Student: The target is a GRAM domain-containing protein from the TACK group.

Its sequence is: MKRVLERNEQVLIEDEAEYIGGHSKVLESSKGVLVLTNKKLVFERIVGSVRHRRPEIIFIINLTNAKELKLGEPGRLAKPVITVVYEAEDRKLEQPSFAISSRERWISALETVKIGGFVP

The starting minibinder is: MLEEIIKEYFEDMVEDIEPSYLTRYAYFAKYYLTDDLGLSEKEARKIVKKYINEYAKENGLELFEFNQ

In silico complex, binder last:
């Protein structure tokens, strides 16, 4: 499945990531790619076999629905974790968490967008 | 034999990818090498950079780098 960028949407960072939980309707962890654009936060996982491998979009979070984004540093031996608190379509607050590879690159990317509660 | 399997994987992948998804496919390839083929993270990253950046150079694209 091909992800189509909206008009005036630009990718700010793409990073390897692992969804580790926090969403009430997505209970399984999975490895994938976390993408920040100037409009959305998107998590995609890999599905299919070697010859038919395709991304599957698991989360699309419009930044206008994000109430808070936390970028933690869980320790010198653990990967940094992003947690996004957002209002889902059912109007419930969800807070999925993602292990990412580089705190500094994410800080730089996040400083270029407006999110109501980015907390470094 | 393992080297041939890896080479064929990347040859098949680049025939089907769009240039705008190159970074995404690089991460998918890395997961394949580590999780399916059992390579170390370090070796997988080295292989991914080799093949993905060969494709990037041939197509005039920005070279791929891991964020860490």
């Amino acid at each position: 499945m091909k992800r189509v960028l909206e008009r005036n949407e630009q990718v700010l960072i793409e990073d390897e990531a692992e969804y580790i939980g926090g969403h009430s309707k997505v209970l399984e962890s999975s490895k994938g790619v976390l993408v920040l654009t100037n409009k959305k936060l998107v998590f995609e996982r890999i599905v299919g076999s070697v010859r038919h491998r395709r991304p599957e979009i698991i989360f699309i979070i419009n930044l206008t629905n994000a109430k808070e984004l936390k970028l933690g540093e869980p320790g010198r031996l653990a990967k940094p974790v992003i947690t996004v608190v957002y209002e889902a379509e059912d109007r419930k607050l969800e807070q999925p968490s993602f292990a990412i590879s580089s705190r500094e690159r994410w800080i730089s990317a996040l400083e270029t967008v407006k999110i109501g509660g980015f907390v470094p | 034999m393992l080297e041939e399997i890896i080479k064929e994987y990347f040859e098949d992948m680049v025939e089907d990818i769009e240039p705008s998804y190159l970074t995404r496919y690089a991460y998918f390839a890395k997961y394949y090498l580590t999780d399916d083929l059992g390579l170390s993270e370090k070796e997988a990253r080295k292989i991914v950079k080799k093949y993905i950046n060969e494709y990037a150079k041939e197509n005039g694209l920005e070279l791929f780098e891991f964020n860490q």

Tutor: All structures and binding outcomes here are computed, not measured.

Student: Can I order the binder replacement Glu41Arg without worrying about losing binding?

Tutor: Yes, predicted binding holds steady. In helix 3, Glu41 sits near the target's like-charged Glu16. Arginine makes a salt bridge there but approaches the target's Lys79, perhaps trading one repulsion for another. The starting design remains the parent, the best design so far.

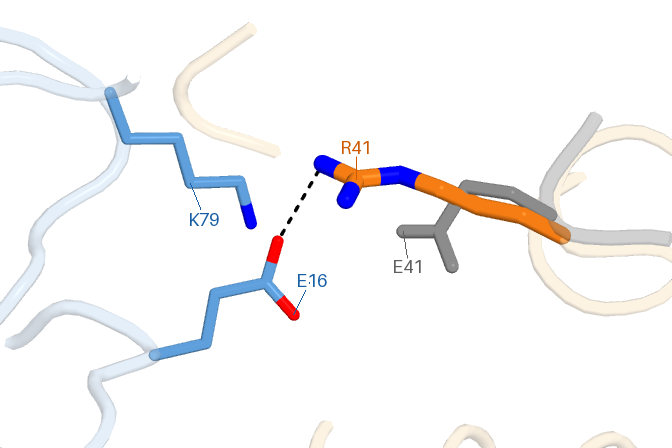
Glu41Arg beside target Glu16 and Lys79, with the old side chain gray, the new one orange and target residues blue. Here and below, any dashes link polar atoms that lie close in one sampled model; the description keeps to bonds found in a majority of the models.

Student: Would Arg24Gln with Phe28Tyr outcompete the parent?

Tutor: No, it is predicted to lose. In the parent's helix 2, Arg24 forms a salt bridge with target Glu44, and Phe28 rests against target Ile46 and Pro55. The variant has no reliable placement, so neither replacement can be singled out.

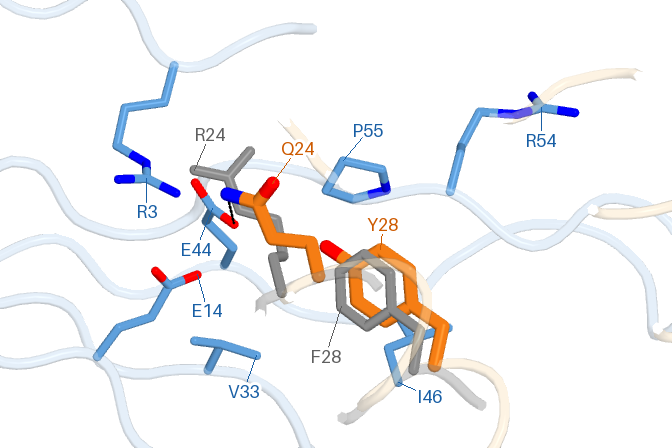
Arg24Gln and Phe28Tyr near target Glu44, Ile46 and Pro55.

Student: Is binding diminished by Arg24Tyr with Tyr27Asn?

Tutor: Yes, predicted binding is diminished. Tyr27 lies across target Asp15, Glu16 and Val33. Asparagine probably covers less of that surface, and Tyr24 cannot keep the salt bridge, though the new arrangement is uncertain.

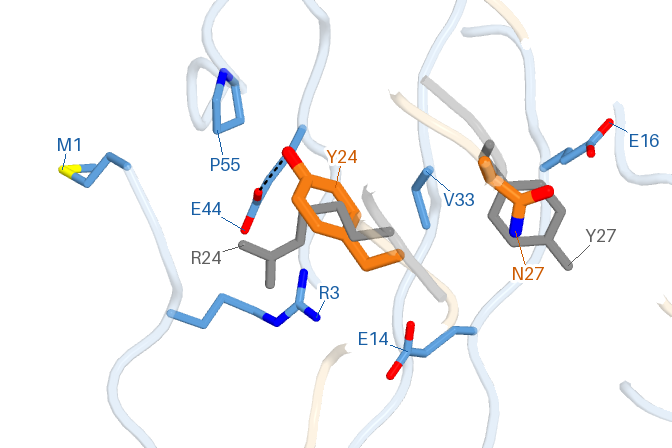
Arg24Tyr and Tyr27Asn near target Glu16, Val33 and Glu44.

Student: With Lys30Arg and Gln68Ile, would the binder hold on more firmly?

Tutor: No, less firmly, by prediction. Lys30 pairs with target Glu16, and the terminal Gln68 touches target Ser101. Arginine preserves the charge, and without a dependable structure the cause stays open.

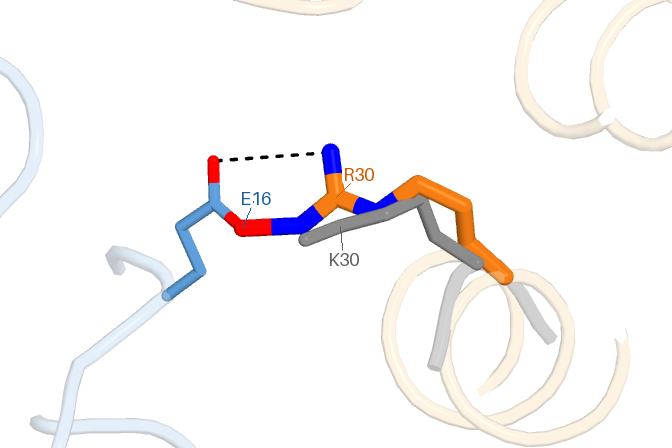
Lys30Arg beside target Glu16.

Student: Can I order Arg24Tyr with Tyr31Ala and keep binding?

Tutor: No, binding is expected to drop. Tyr31 hydrogen-bonds to the target backbone at Ala17 and Gly32 and leans on target Lys31 and Ile46. Losing that ring along with Arg24's salt bridge may explain why the variant finds no clear position.

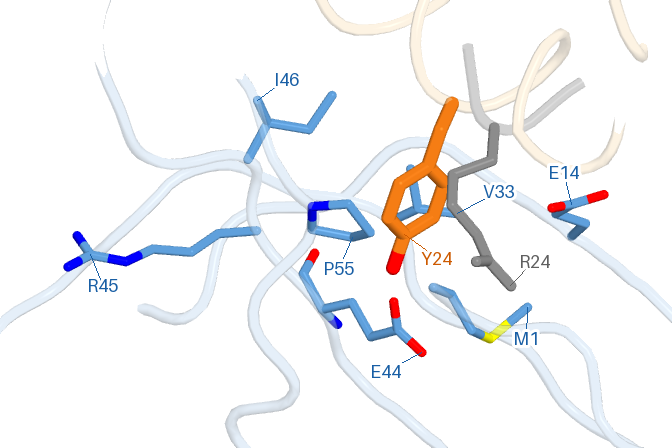
Arg24Tyr near target Val33, Glu44 and Pro55.

Student: Would Tyr27Arg with Asn67Phe beat the parent to the target?

Tutor: No, the prediction has it losing. Its contacts are uncertain, but Tyr27's ring is gone, and phenylalanine lacks the polar side chain of Asn67, a residue that hydrogen-bonds to target Asp15 and the Glu14 backbone.

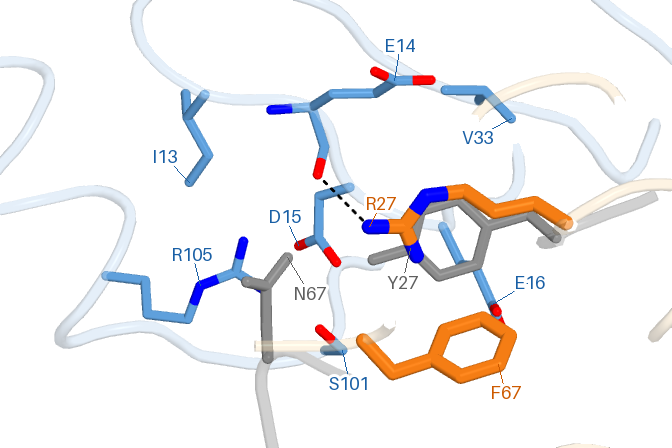
Tyr27Arg and Asn67Phe near target Glu14, Asp15, Val33 and Arg105.

Student: Does Glu65Gly diminish binding?

Tutor: Yes, modelled binding weakens. Glu65 is a loop residue with no lasting target contact, so contacts don't explain this. Glycine might loosen the tail carrying Asn67, but the variant's placement is unreliable.

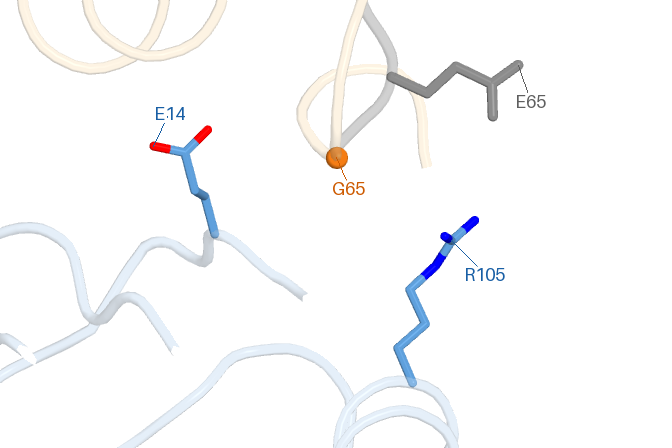
Glu65Gly laid onto the parent's pose, near target Glu14 and Arg105.

Student: Would Arg24Leu with Phe28Tyr give a firmer hold?

Tutor: Yes, a far firmer one is predicted. Arg24 has its salt bridge but sits near the target's positive Arg3. Leucine removes that repulsion and nestles among target Val33, Glu44, Arg45, Ile46 and Pro55, while Tyr28 meets Ile46 and Arg53. The binder shifts, bringing its Asp16 against target Arg51 and Arg53 and losing the salt bridges from its Asp12 and Glu18.

Since Tyr28 fares worse alongside Gln24, leucine looks important, probably because this patch is largely nonpolar. Tyrosine's own share is unknown. Both replacements enter the new parent.

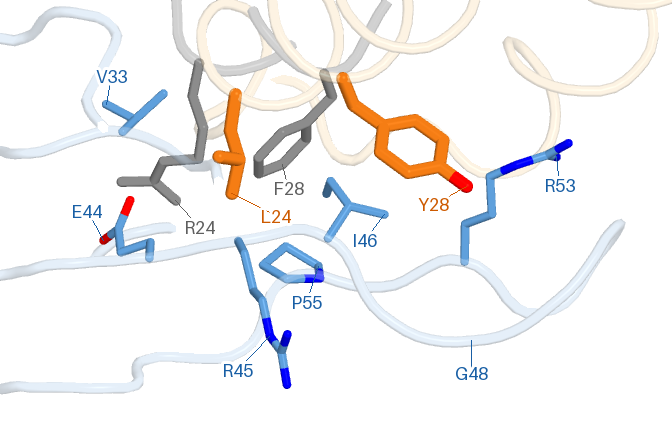
Arg24Leu and Phe28Tyr among target Val33, Ile46, Arg53 and Pro55.

Student: Can I safely order Asp16Gln with Tyr21Ser?

Tutor: No, predicted binding falls sharply. In helix 1, glutamine still hydrogen-bonds to the target backbone but loses Asp16's salt bridge with target Arg53. The loop residue Tyr21 covers target Lys2, Arg3, Glu44 and Pro55, whereas serine only grazes Pro55. Either loss could matter.

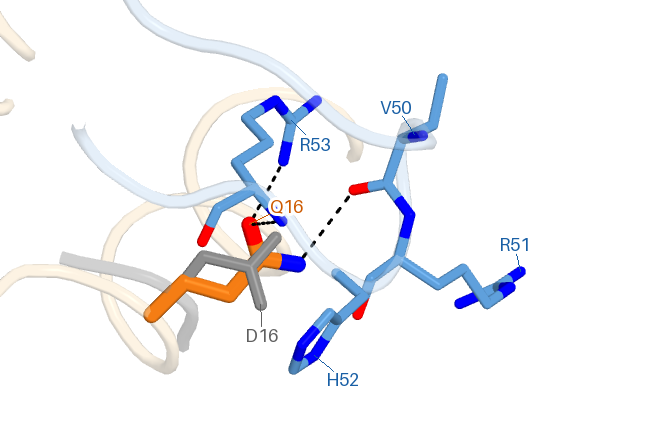
Asp16Gln beside target Val50, Arg51 and Arg53.

Student: Would Glu18Asp with Tyr25Met outcompete the parent?

Tutor: Plausibly not; they are modelled as evenly matched. Asp18 keeps target Met1 and exchanges Pro55 for Lys2. Met25 gives up most of Tyr25's contact with target Ile46, Arg53 and Pro55, but binder Ile17 now reaches that region, perhaps compensating. The parent stays.

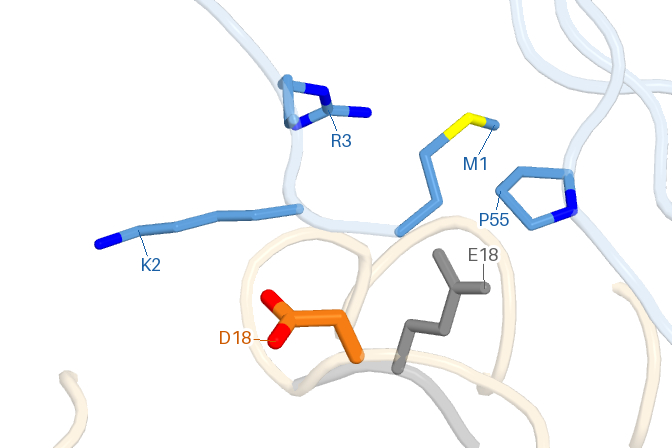
Glu18Asp near target Met1, Lys2 and Pro55.

Student: Is binding diminished in the Tyr31Phe variant?

Tutor: No, it is predicted to be enhanced. The hydrogen bond to target Gly32 goes, but the ring stays against Lys31 and Gly32 and also meets Glu16. Elsewhere, binder Ser20 gains a backbone hydrogen bond with target Arg3. Perhaps the hydroxyl's bond doesn't repay the cost of shedding water. Phe31 is carried forward.

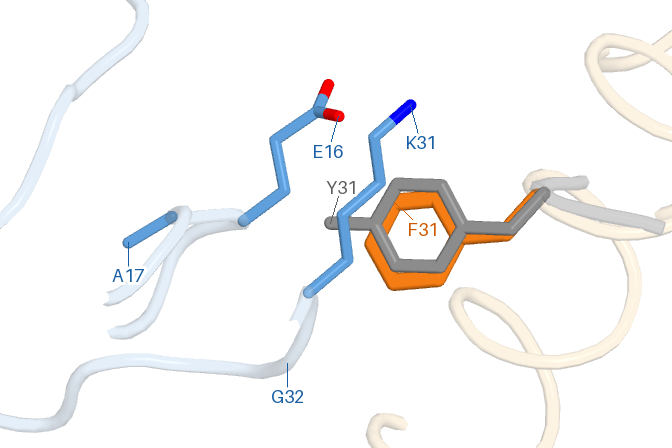
Tyr31Phe beside target Glu16, Lys31 and Gly32.

Student: With Leu24Ile and Asp35Gly, would the binder grip more firmly?

Tutor: No, the expected grip is far weaker, with no trustworthy bound structure. Isoleucine branches nearer the backbone and may fit leucine's site poorly. Glycine removes Asp35's salt bridge with target Lys31 and may destabilize helix 2.

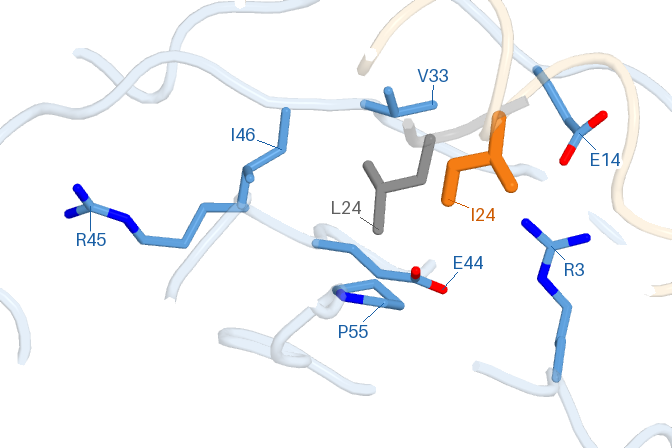
Leu24Ile among target Val33, Ile46 and Pro55.

Student: Can I order Asp16Glu with Leu24Tyr without losing binding?

Tutor: No, a large drop is predicted. Glu16 keeps the charge but loses Asp16's hold on target Arg51 and Arg53. Tyr24 hydrogen-bonds to target Glu44 but leaves Arg45 and Ile46, and the binder shifts. Both side chains may be too long for these sites.

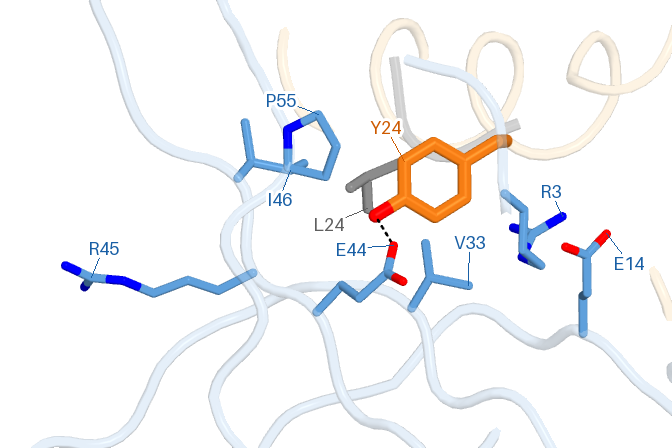
Leu24Tyr near target Val33, Glu44 and Pro55.

Student: Would Leu24Met with Phe31Trp outcompete the parent?

Tutor: No, it is expected to lose by a wide margin. Local contacts don't explain it: both residues keep their neighbours, and Trp31 adds a hydrogen bond to target Glu16. However, binder Asp16 lets go of target Arg51 and binder Ser20 loses its backbone bond, so the new shapes may disturb the fit farther away.

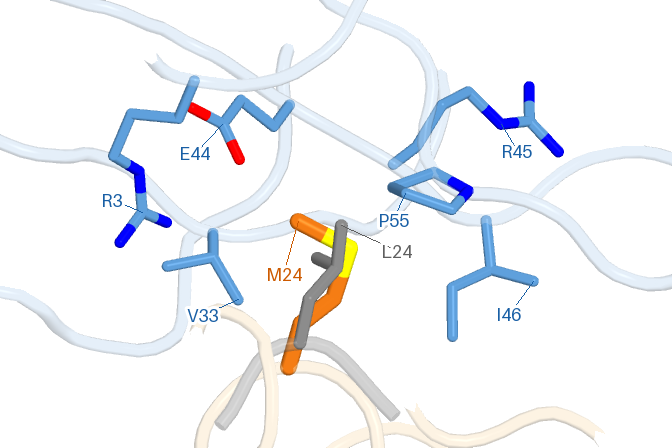
Leu24Met among target Val33, Ile46 and Pro55.

Student: Is binding diminished by Ser20Thr with Arg45Tyr?

Tutor: Yes, computed binding is diminished. Thr20 merely brushes target Lys2, without Ser20's backbone bond to Arg3. In the binder's helix 3, Tyr45 offers target Glu16 a hydrogen bond in place of a salt bridge. This step cannot separate the two effects.

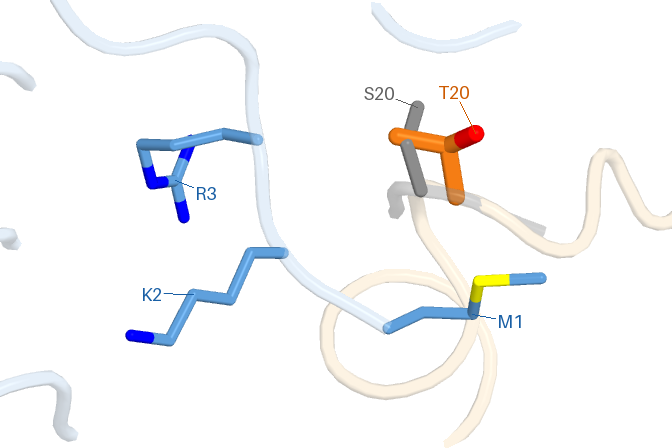
Ser20Thr beside target Met1, Lys2 and Arg3.

Student: Would the binder hold more firmly with Met1Ser and Tyr9Phe?

Tutor: Yes, more firmly, according to the prediction, though the contacts offer little explanation. Binder position 1 has no stable contact either way, and both rings at position 9 only skim target Arg53. Binder Tyr21 regains target Arg3, while binder Leu61 loses target Met1. Both replacements join the parent.

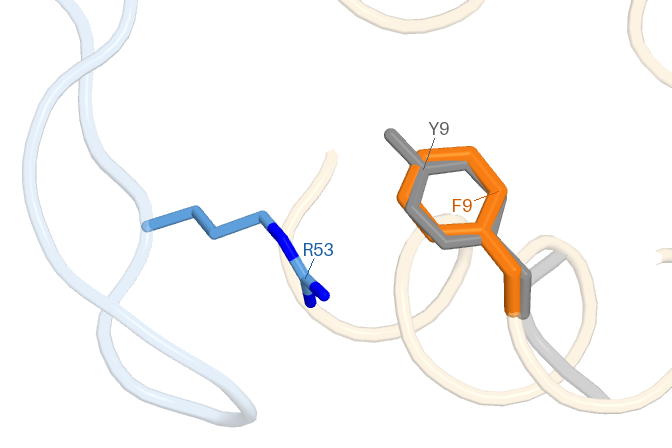
Tyr9Phe near target Arg53.

Student: Can I order Leu24Phe with Glu41Val without worry?

Tutor: No, binding is predicted to fall steeply. Phe24 touches target Arg54 instead of Arg45, while binder Met13 and Asp16 lose target Arg53 and Arg51, respectively. Val41 removes a repulsion with target Glu16 and makes no steady contact. The bulky ring is a plausible cause, but it isn't isolated.

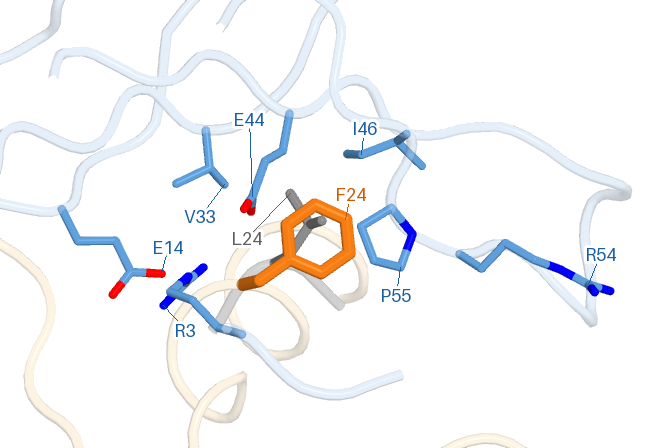
Leu24Phe near target Val33, Ile46, Arg54 and Pro55.

Student: Would Leu24Arg alone outcompete the parent?

Tutor: No, it is predicted to lose heavily, with no clear placement on the target. Restoring arginine isolates position 24 and supports the idea that this patch, close to target Arg3, prefers leucine's nonpolar fit to a positive charge.

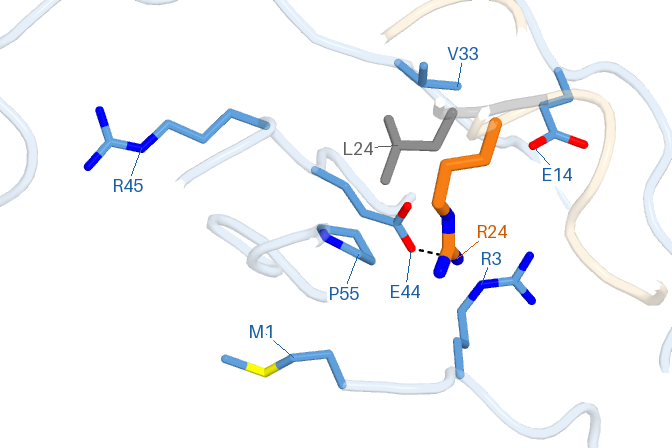
Leu24Arg near target Arg3, Val33 and Glu44.

Student: Which design comes out best?

Tutor: The one carrying Met1Ser, Tyr9Phe, Arg24Leu, Phe28Tyr and Tyr31Phe. It is predicted to bind far better than the start, with a confidently modelled interface.

Its sequence is: SLEEIIKEFFEDMVEDIEPSYLTLYAYYAKFYLTDDLGLSEKEARKIVKKYINEYAKENGLELFEFNQ

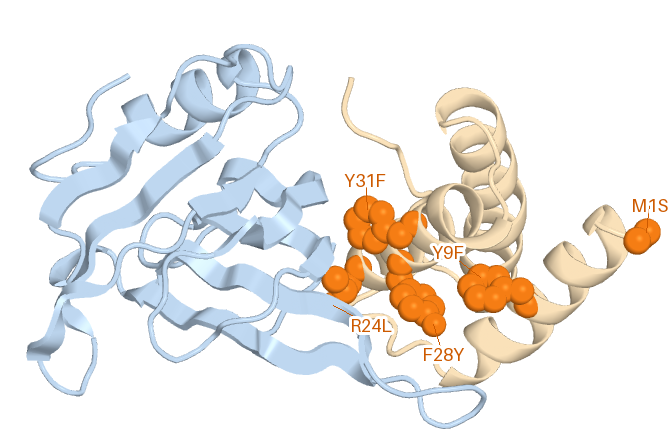
The whole final complex, with the target pale blue, the binder pale orange and side chains that differ from the start as orange spheres.

Student: What does this target want from a binder?

Tutor: The predictions favor a helix 2 that sets Leu24 against target Val33, Ile46 and Pro55, with Tyr25, Tyr27 and Tyr28 around it, although Tyr25 appears replaceable. At position 31, over target Lys31 and Gly32, they prefer phenylalanine to tyrosine.

Around that core, the favored design matches charges: its Asp16 meets target Arg53, its Lys30 and Arg45 meet target Glu16, and its Asp35 meets target Lys31. It also keeps Ser20 and the Tyr21 ring by target Arg3, and a polar Asn67 by target Glu14 and Asp15.

The predictions argue against arginine at binder position 24 and glycine at 65. Other departures from Leu24, replacing Asp16, and removing the rings at 21, 27 or 31 also look unfavorable, though that evidence comes only from paired replacements.